# Fitting an antibody Fv to a DUF1902 protein

The target is a DUF1902 domain-containing protein from Rodentibacter myodis, possibly one domain of a longer chain. Its site combines a strand surface, bearing hydrophobic and acidic side chains, with a neighboring helix.

Target sequence: MSVKNRLDRINPPYLVEVMYDVEDNVPSWIGTCDKLRLVTEGRTYEELQERVWEIAPEMHELQGYGKESDNIRISFIQTESHTEHQRLEM

Starting design: VH: EVQLVQSGAELKKPGESLKISCKASGYTSSLHIIVWVRQMPGEGLEWMGSILPRNSKARYSLSFEGRVTFSVDKSTTTAYLQWSSLKVSDSAIYYCARMELLSGGFFLSDPWGQGTLVTVSS VL: DIVMTQSPSSLSASVGDRVTITCRASQSISSYLNWYQQKPGKAPKVLIYAASSRPSGIPSRFSGSGSGSHFTLTISSLQPEDFATYYCQESLGFNHSTFGQGTKVEIK

Predicted structure:
Amino acid sequence: MSVKNRLDRINPPYLVEVMYDVEDNVPSWIGTCDKLRLVTEGRTYEELQERVWEIAPEMHELQGYGKESDNIRISFIQTESHTEHQRLEM
Amino acid sequence: EVQLVQSGAELKKPGESLKISCKASGYTSSLHIIVWVRQMPGEGLEWMGSILPRNSKARYSLSFEGRVTFSVDKSTTTAYLQWSSLKVSDSAIYYCARMELLSGGFFLSDPWGQGTLVTVSS
Amino acid sequence: DIVMTQSPSSLSASVGDRVTITCRASQSISSYLNWYQQKPGKAPKVLIYAASSRPSGIPSRFSGSGSGSHFTLTISSLQPEDFATYYCQESLGFNHSTFGQGTKVEIK
């Protein structure tokens, strides 16, 4: 069992689903985490990640899971199908 | 600006199905999340749930889960709210609104849809 | 679920009055609270978001304050067009949200 697998069992990460879209030729990255009641967006993947890190510790405490100072872990997950991948390359 | 144009008033009988629409358009904004809000006659605003158009994932409040269905047609930027079997207690005005995302949190941005009056009577 | 309780449920006031409406959350919601105005037969419109931020076009007589679980909407000098129903909304997260029951502001 890897060190990462042990950490996931002991201190499971919040899963942030990341979605990319282009509407009216404007790119947008959206991140959601239902457990944290979190939704945010960024113009780049990096901006989205930064916004998630700005919000998630506060939501962790507000949802009653611990303290804002806790060393929470976050996994960013992007899922796309073959069809979605082909559309995004346009 | 985003405009949300809802379908017209409906007069239905109990047990009938219904699908109402909310068409979104905007020159410079993306449609991220559409929220449905119920207002029963003479009462306040009630959150029904939301739908994220990008992946068509709907999220319902407990009061509405299993009783309504949200859907989206991305090609026409139209969100739908539907019932398979209406009840008299479904008589209300139904609004759609766009979720404006902040760095944290959100608000329901202007303008909301104009509302669709649904009347269900025997 | 978070319970949002507004006070008062209704009030009567005259043009020029200072009006204060409160909203309490059953738990801390930080500053994730919005205020909406609704006139009869019309869709609501946003007055205040993030507890105290005023969208462009909203007159400066409207102000919001508070954080945690207690919030206030103040109308510093009531105008004829301000007679309406006011709702608070916890906006903690997108997958569920709760409105207060509303405060109707009527002409005295």

All structures and outcomes here are computed rather than measured, and real binding may differ. Numbering is sequential along each chain, and residues without a heavy-chain or light-chain label belong to the target. Each candidate modifies the template, the best design so far.

## The strand surface and its edges

The first candidate combines heavy-chain His32Arg, Arg54Gly and Leu101Ile with light-chain Asn95Pro. In that order, the old residues graze Glu41, form a salt bridge with Glu84, pack on Val39 and Glu41, and hydrogen-bond to the Asp34 backbone. The net effect is to leave predicted binding about as it was, so the template stays. The arginine pairs with Glu23 and Glu41, and the isoleucine adds Ile30 and Thr40, but the Glu84 and Asp34 bonds disappear. Gains and losses plausibly cancel.

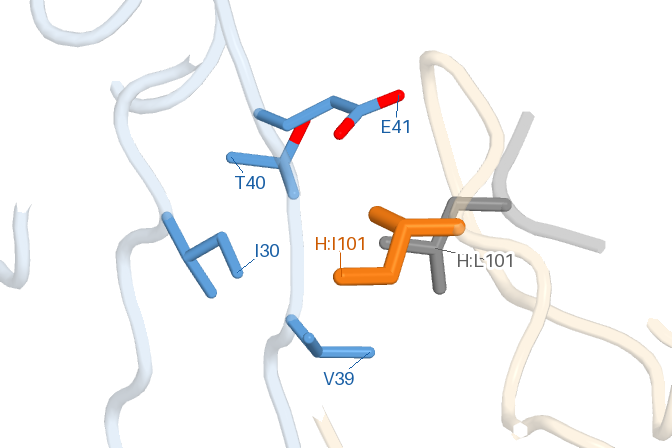
Heavy-chain Leu101Ile beside Ile30, Val39, Thr40 and Glu41, with the old side chain gray, the new one orange and target residues blue. The close-ups each come from a single predicted structure, whose polar contacts are dashed; only those that persist from model to model count as bonds in the text.

Next come heavy-chain Ile33Val and light-chain Ile29Val and Asn95Leu. The isoleucines brush Val39 and Leu62, respectively, while the asparagine holds Asp34 and Arg37. With these changes, binding would probably be severely compromised. Neither valine keeps a steady contact, and the leucine only packs on Asp34. Proline also gives up the asparagine's hydrogen bond, so these contacts do not readily explain so large a drop.

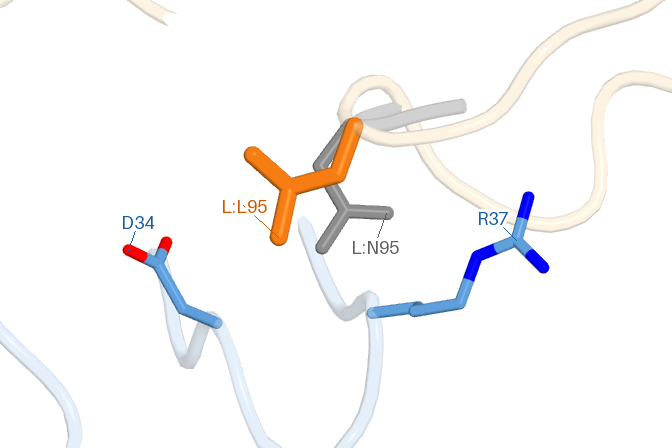
Light-chain Asn95Leu beside Asp34 and Arg37.

Another candidate carries heavy-chain Gly26Tyr and Leu52Phe with light-chain Glu90Tyr and Ser97Ala. The glycine has no steady contact, the leucine rests on Met19, the glutamate pairs with Arg37, and the serine grazes it. In the model, this binder falls far below the template and has no reliable placement. Three new aromatic rings may crowd the loops, and tyrosine cannot replace the salt bridge.

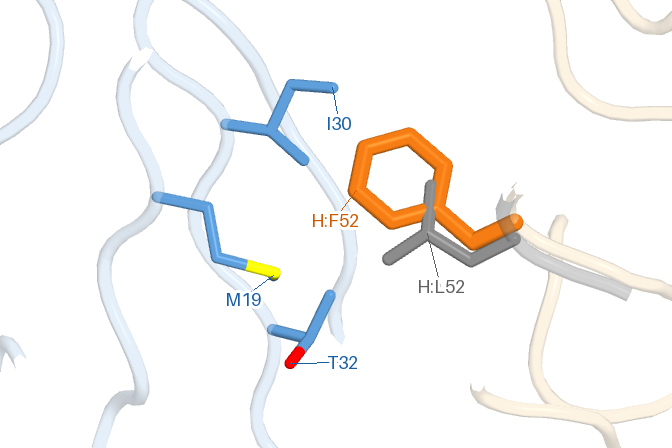
Heavy-chain Leu52Phe, overlaid on the template's pose, near Met19, Ile30 and Thr32.

Heavy-chain Arg59Phe and Gly104Glu now accompany light-chain Ser28Gly. The arginine forms a salt bridge with Asp34, while the glycine and serine lie lightly against Ile55 and Leu62. The predicted verdict is worse. Phenylalanine packs on Asp34 without balancing its charge, and the glutamate reaches Ile55 but approaches Glu58. Both probably suit this acidic surface poorly.

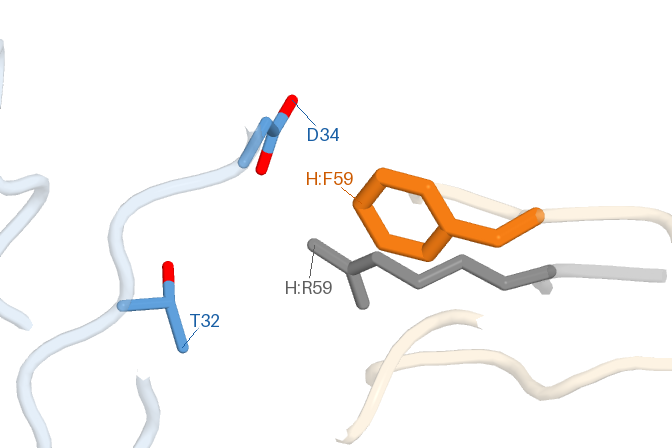
Heavy-chain Arg59Phe beside Thr32 and Asp34.

## The helix and the neighboring strand

Heavy-chain Gly104Val, at the glycine near Ile55, joins light-chain Ser30Asp and Leu92Tyr. The serine hydrogen-bonds to Glu58, and the leucine packs on Met59 and Leu62. What these changes do is sharply reduce predicted binding, leaving the complex's geometry uncertain. Aspartate may repel Glu58, and the two bulkier residues may fit poorly against the helix.

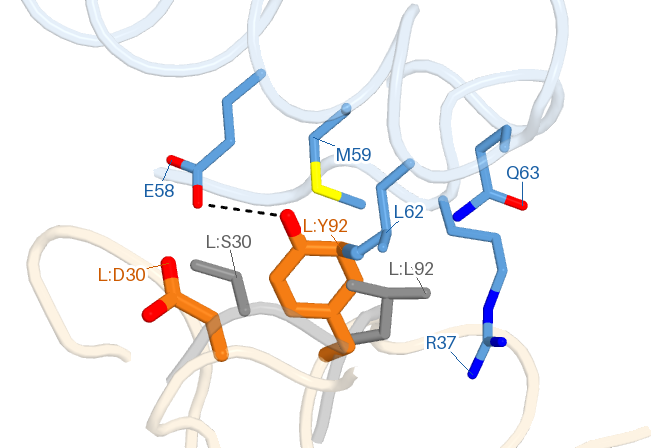
Light-chain Leu92Tyr and Ser30Asp near Arg37, Glu58, Met59, Leu62 and Gln63.

The next set is heavy-chain Gly104Asp with light-chain Ser28Glu, Ser30Ala and Gly93Trp. The old residues skim Ile55, skim Leu62, bond to Glu58 and skim Arg37, respectively. If these changes were made, binding would probably be greatly weakened. No dependable arrangement emerges. Two added acids near the helix could be responsible, as could tryptophan in a space made for glycine.

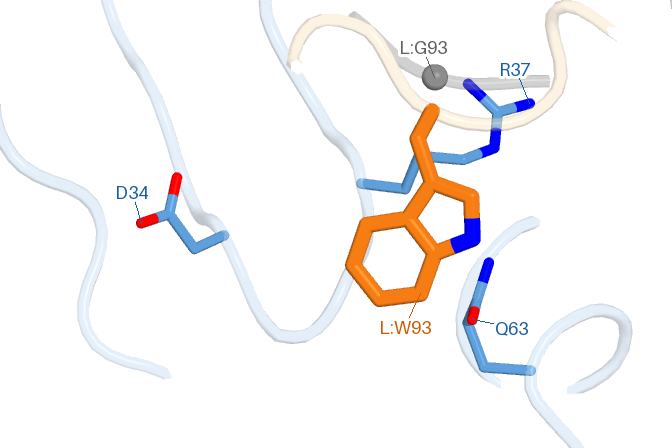
Light-chain Gly93Trp near Asp34, Arg37 and Gln63.

Heavy-chain Leu101His is tested with light-chain Gln27Phe and Phe94Lys. The leucine covers Val39, the glutamine bonds to the Leu62 backbone, and the phenylalanine lies across Thr32, Arg37, Leu38 and Val39. This binder is predicted to underperform the template badly, and its position is unresolved. A likely cost is that both hydrophobic residues covering Val39 become polar.

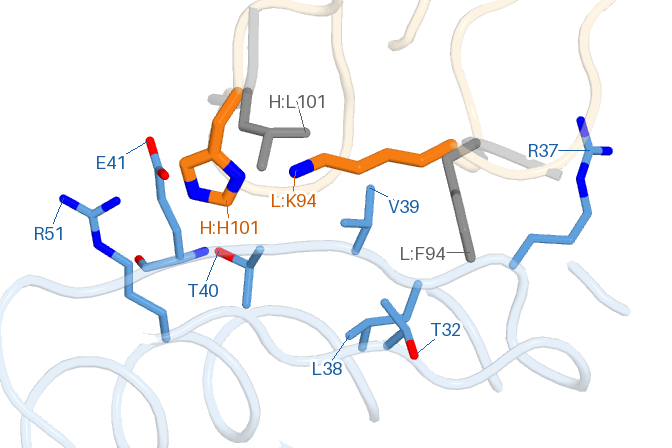
Light-chain Phe94Lys and heavy-chain Leu101His, overlaid on the template's pose, near Thr32, Arg37, Val39 and Glu41.

Heavy-chain Leu101Val then joins light-chain Ile29Val and Ser30Glu, replacing residues that contact Val39, Leu62 and Glu58, respectively. The computed call is far worse. The heavy-chain valine keeps its strand packing, but the glutamate puts a negative charge beside Glu58. Repulsion is plausible, although light-chain Ile29Val, which again loses its contact, has now appeared in two steep declines.

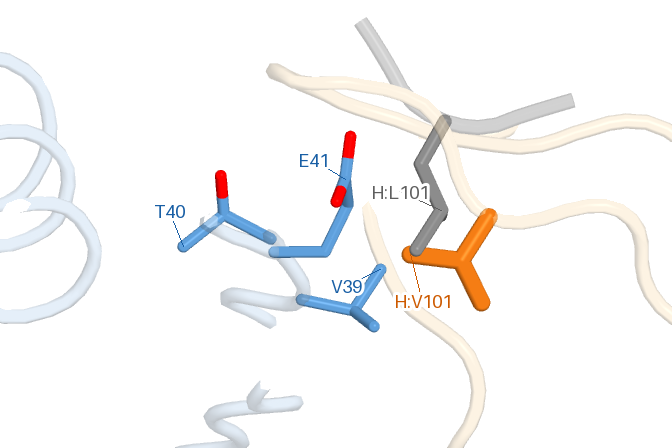
Heavy-chain Leu101Val against Val39, Thr40 and Glu41.

## The strands from Glu41 to Met19

Heavy-chain His32Arg and Leu101Ile return, this time with heavy-chain Phe106His. The histidine grazes Glu41, the leucine packs on Val39 and Glu41, and the phenylalanine has no steady contact. Together they boost predicted binding, and all three enter the template. The arginine bridges Glu23 and Glu41, the isoleucine adds Thr40, and the new histidine stays off the target. Charge pairing and broader packing probably help, though no change is tested alone.

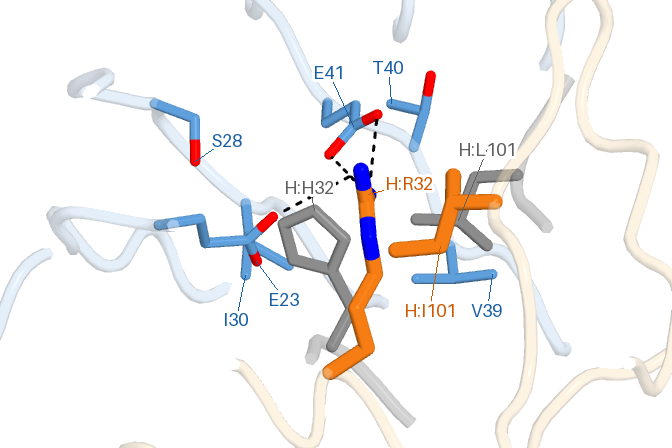
Heavy-chain Leu101Ile and His32Arg near Glu23, Val39, Thr40 and Glu41.

On this template, heavy-chain Lys57Arg accompanies light-chain Phe94Glu and Ser97Ala. The lysine pairs with Asp34, the phenylalanine covers Thr32 and Arg37 through Val39, and the serine brushes Arg37. Binding would probably be heavily compromised. The arginine finds Glu17 and Thr32, and the alanine loses contact. The glutamate looks the likeliest liability, since it gives up the ring's packing and sits near the like charge of Asp34.

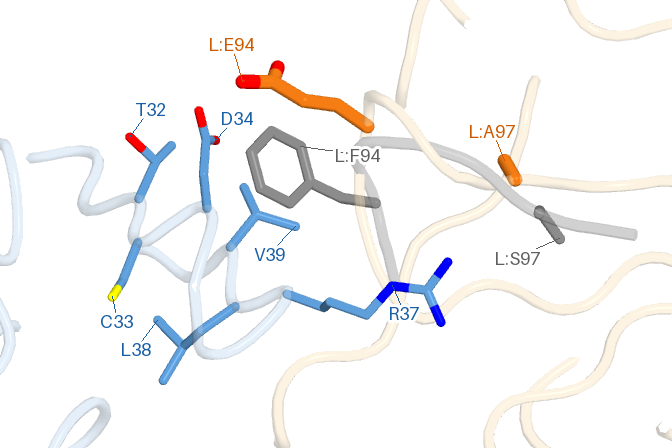
Light-chain Phe94Glu and Ser97Ala near Thr32, Asp34, Arg37 and Val39.

Heavy-chain Tyr27Glu and Asn55Asp come with light-chain Ser28Pro and Phe94Arg. The tyrosine grazes Asp24, the asparagine packs on Met19, the serine grazes Leu62, and the phenylalanine spans the strands. The model places this binder well below the template. The arginine retains only Thr32, the aspartate scarcely reaches Met19, and the glutamate has no steady partner. Either charge at light-chain position 94 has now accompanied a large loss, suggesting that the ring's packing matters here.

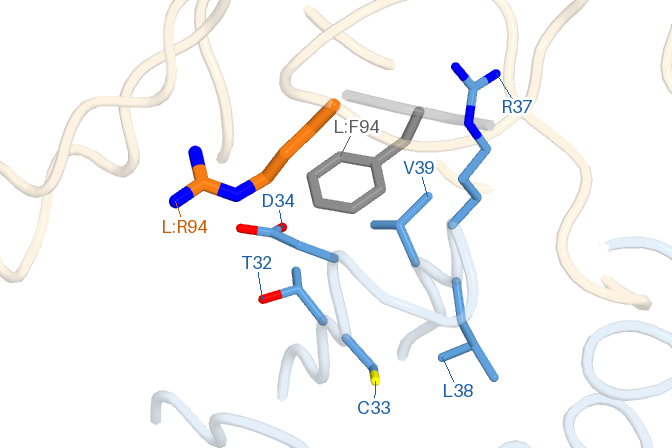
Light-chain Phe94Arg near Thr32, Asp34, Arg37 and Val39.

Heavy-chain Arg54Gly, Asn55Leu and Ser109Leu are combined with light-chain Asn95Pro. The arginine contacts Met19 through Asp21 and pairs with Glu84, but lies near the positive Arg87. The heavy-chain asparagine touches Met19, the serine has no steady contact, and the light-chain asparagine holds Asp34 and Arg37. The prediction is better, and all four changes carry forward.

Heavy-chain Leu55 packs on Glu17 and Met19, while the glycine only brushes Met19 and the other two new residues stay clear. Heavy-chain Thr28 and Ser30 gain hydrogen bonds to Asp24 and Asp21, although heavy-chain Arg32 releases Glu23. Removing the long arginine may let the loops settle differently, with leucine a better partner for methionine.

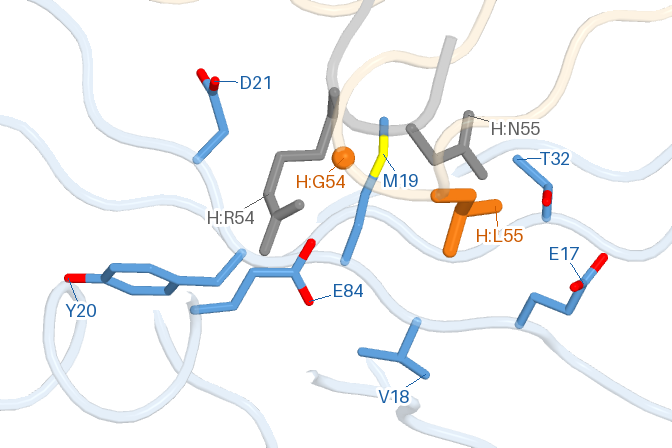
Heavy-chain Arg54Gly and Asn55Leu near Glu17, Met19, Asp21 and Glu84.

## The helix face and the acidic rim

Heavy-chain Gly104Tyr, Gly105Met and Phe107Tyr join light-chain Leu92Glu. The glycines lie lightly against Ile55, the phenylalanine packs on Val39, and the leucine covers Met59 and Leu62. Their combined effect is to reduce predicted binding. The larger residues at heavy-chain positions 104 and 105 make new helix contacts, but heavy-chain Tyr107 hardly touches Val39 and the glutamate loses Met59. Light-chain Ser30 and Tyr32 also lose their bonds to Glu58. The added contacts apparently fail to repay those displaced.

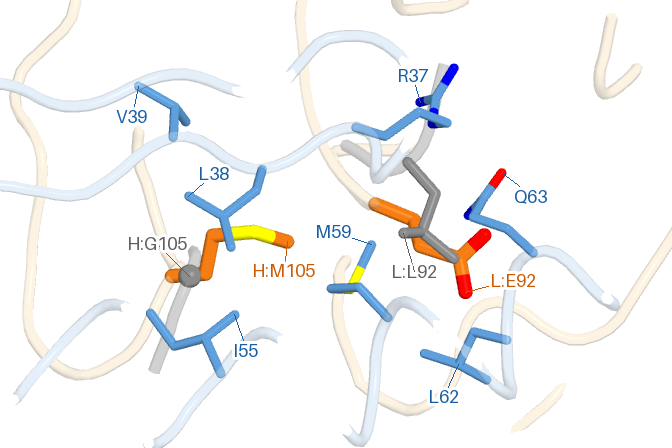
Light-chain Leu92Glu and heavy-chain Gly105Met near Arg37, Val39, Ile55, Met59 and Leu62.

Heavy-chain Lys57Arg is paired with light-chain Ser30Leu and Leu92Gln. The lysine now bridges to Glu17, the serine bonds to Glu58, and the leucine covers Met59 and Leu62. Binding would probably be little affected, so the template stays. The arginine reaches both Glu17 and Asp34, the new leucine packs on Glu58 and Leu62, and the glutamine keeps the helix packing while bonding to Gln63. These two light-chain positions seem to tolerate some uncharged alternatives.

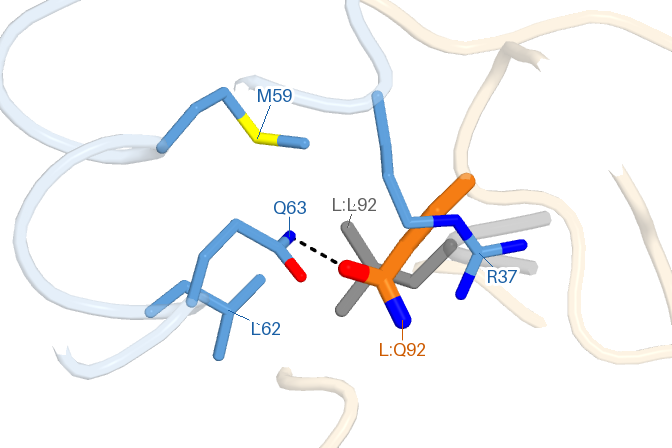
Light-chain Leu92Gln near Arg37, Met59, Leu62 and Gln63.

Heavy-chain Arg59Leu and Arg98His are tested with light-chain Gly93Lys and Phe94Lys. The first arginine pairs with Glu17 and Asp34 and the second with Glu23, while both light-chain residues now only skim Arg37. This binder is predicted to fall far short of the template, with no trustworthy docking position. It probably suffers from losing those salt bridges and bringing lysines toward Arg37.

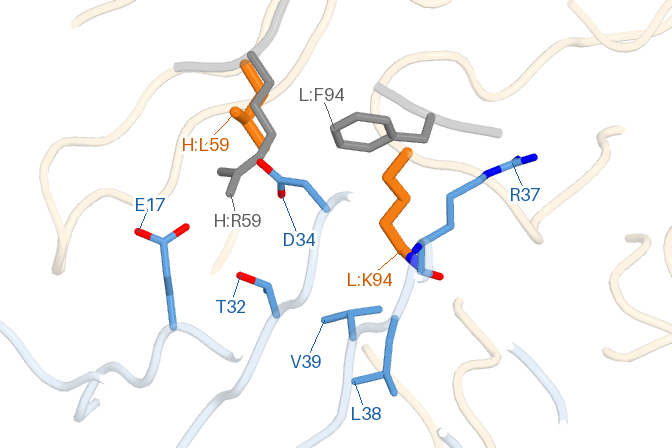
Light-chain Phe94Lys and heavy-chain Arg59Leu, overlaid on the template's pose, near Glu17, Asp34 and Arg37.

## What the target wants

The best design carries heavy-chain His32Arg, Arg54Gly, Asn55Leu, Leu101Ile, Phe106His and Ser109Leu with light-chain Asn95Pro. Its predicted binding is far better than the starting design's, and its interface is modelled with confidence.

Final design: VH: EVQLVQSGAELKKPGESLKISCKASGYTSSLRIIVWVRQMPGEGLEWMGSILPGLSKARYSLSFEGRVTFSVDKSTTTAYLQWSSLKVSDSAIYYCARMEILSGGHFLLDPWGQGTLVTVSS VL: DIVMTQSPSSLSASVGDRVTITCRASQSISSYLNWYQQKPGKAPKVLIYAASSRPSGIPSRFSGSGSGSHFTLTISSLQPEDFATYYCQESLGFPHSTFGQGTKVEIK

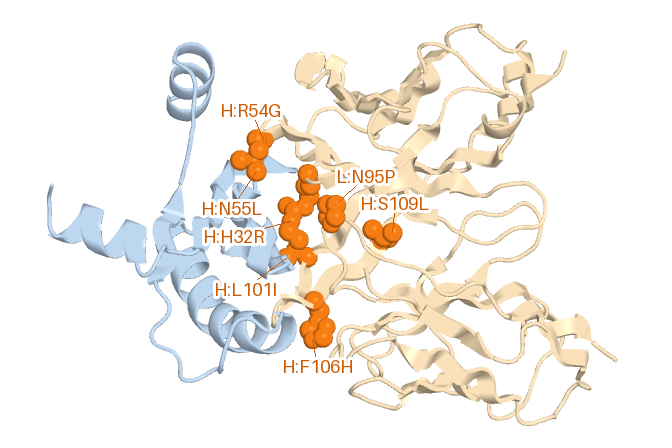
The final complex, with the target pale blue, the binder pale orange and side chains that differ from the start as orange spheres.

The predictions favor hydrophobic packing on the strands, bordered by positive charge. Heavy-chain Ile33 and Leu55 cover Met19, heavy-chain Leu52 covers Thr32, and heavy-chain Met99, Ile101 and Phe107 surround Val39. Heavy-chain Arg32, Lys57, Arg59 and Arg98 together meet Glu17, Asp21, Glu23, Asp34 and Glu41, while small hydroxyl side chains at heavy-chain positions 28 and 30 bond to Asp24 and Asp21.

On the helix, the predictions favor uncharged residues: light-chain Ser30 and Tyr32 bond to Glu58, and light-chain Leu92 packs on Met59 and Leu62. They argue against acids near Glu58 or Asp34, removing heavy-chain Arg59, and placing a charge at light-chain position 94, even though its phenylalanine ends up with little contact. Because every candidate combines several changes, each preference remains an inference.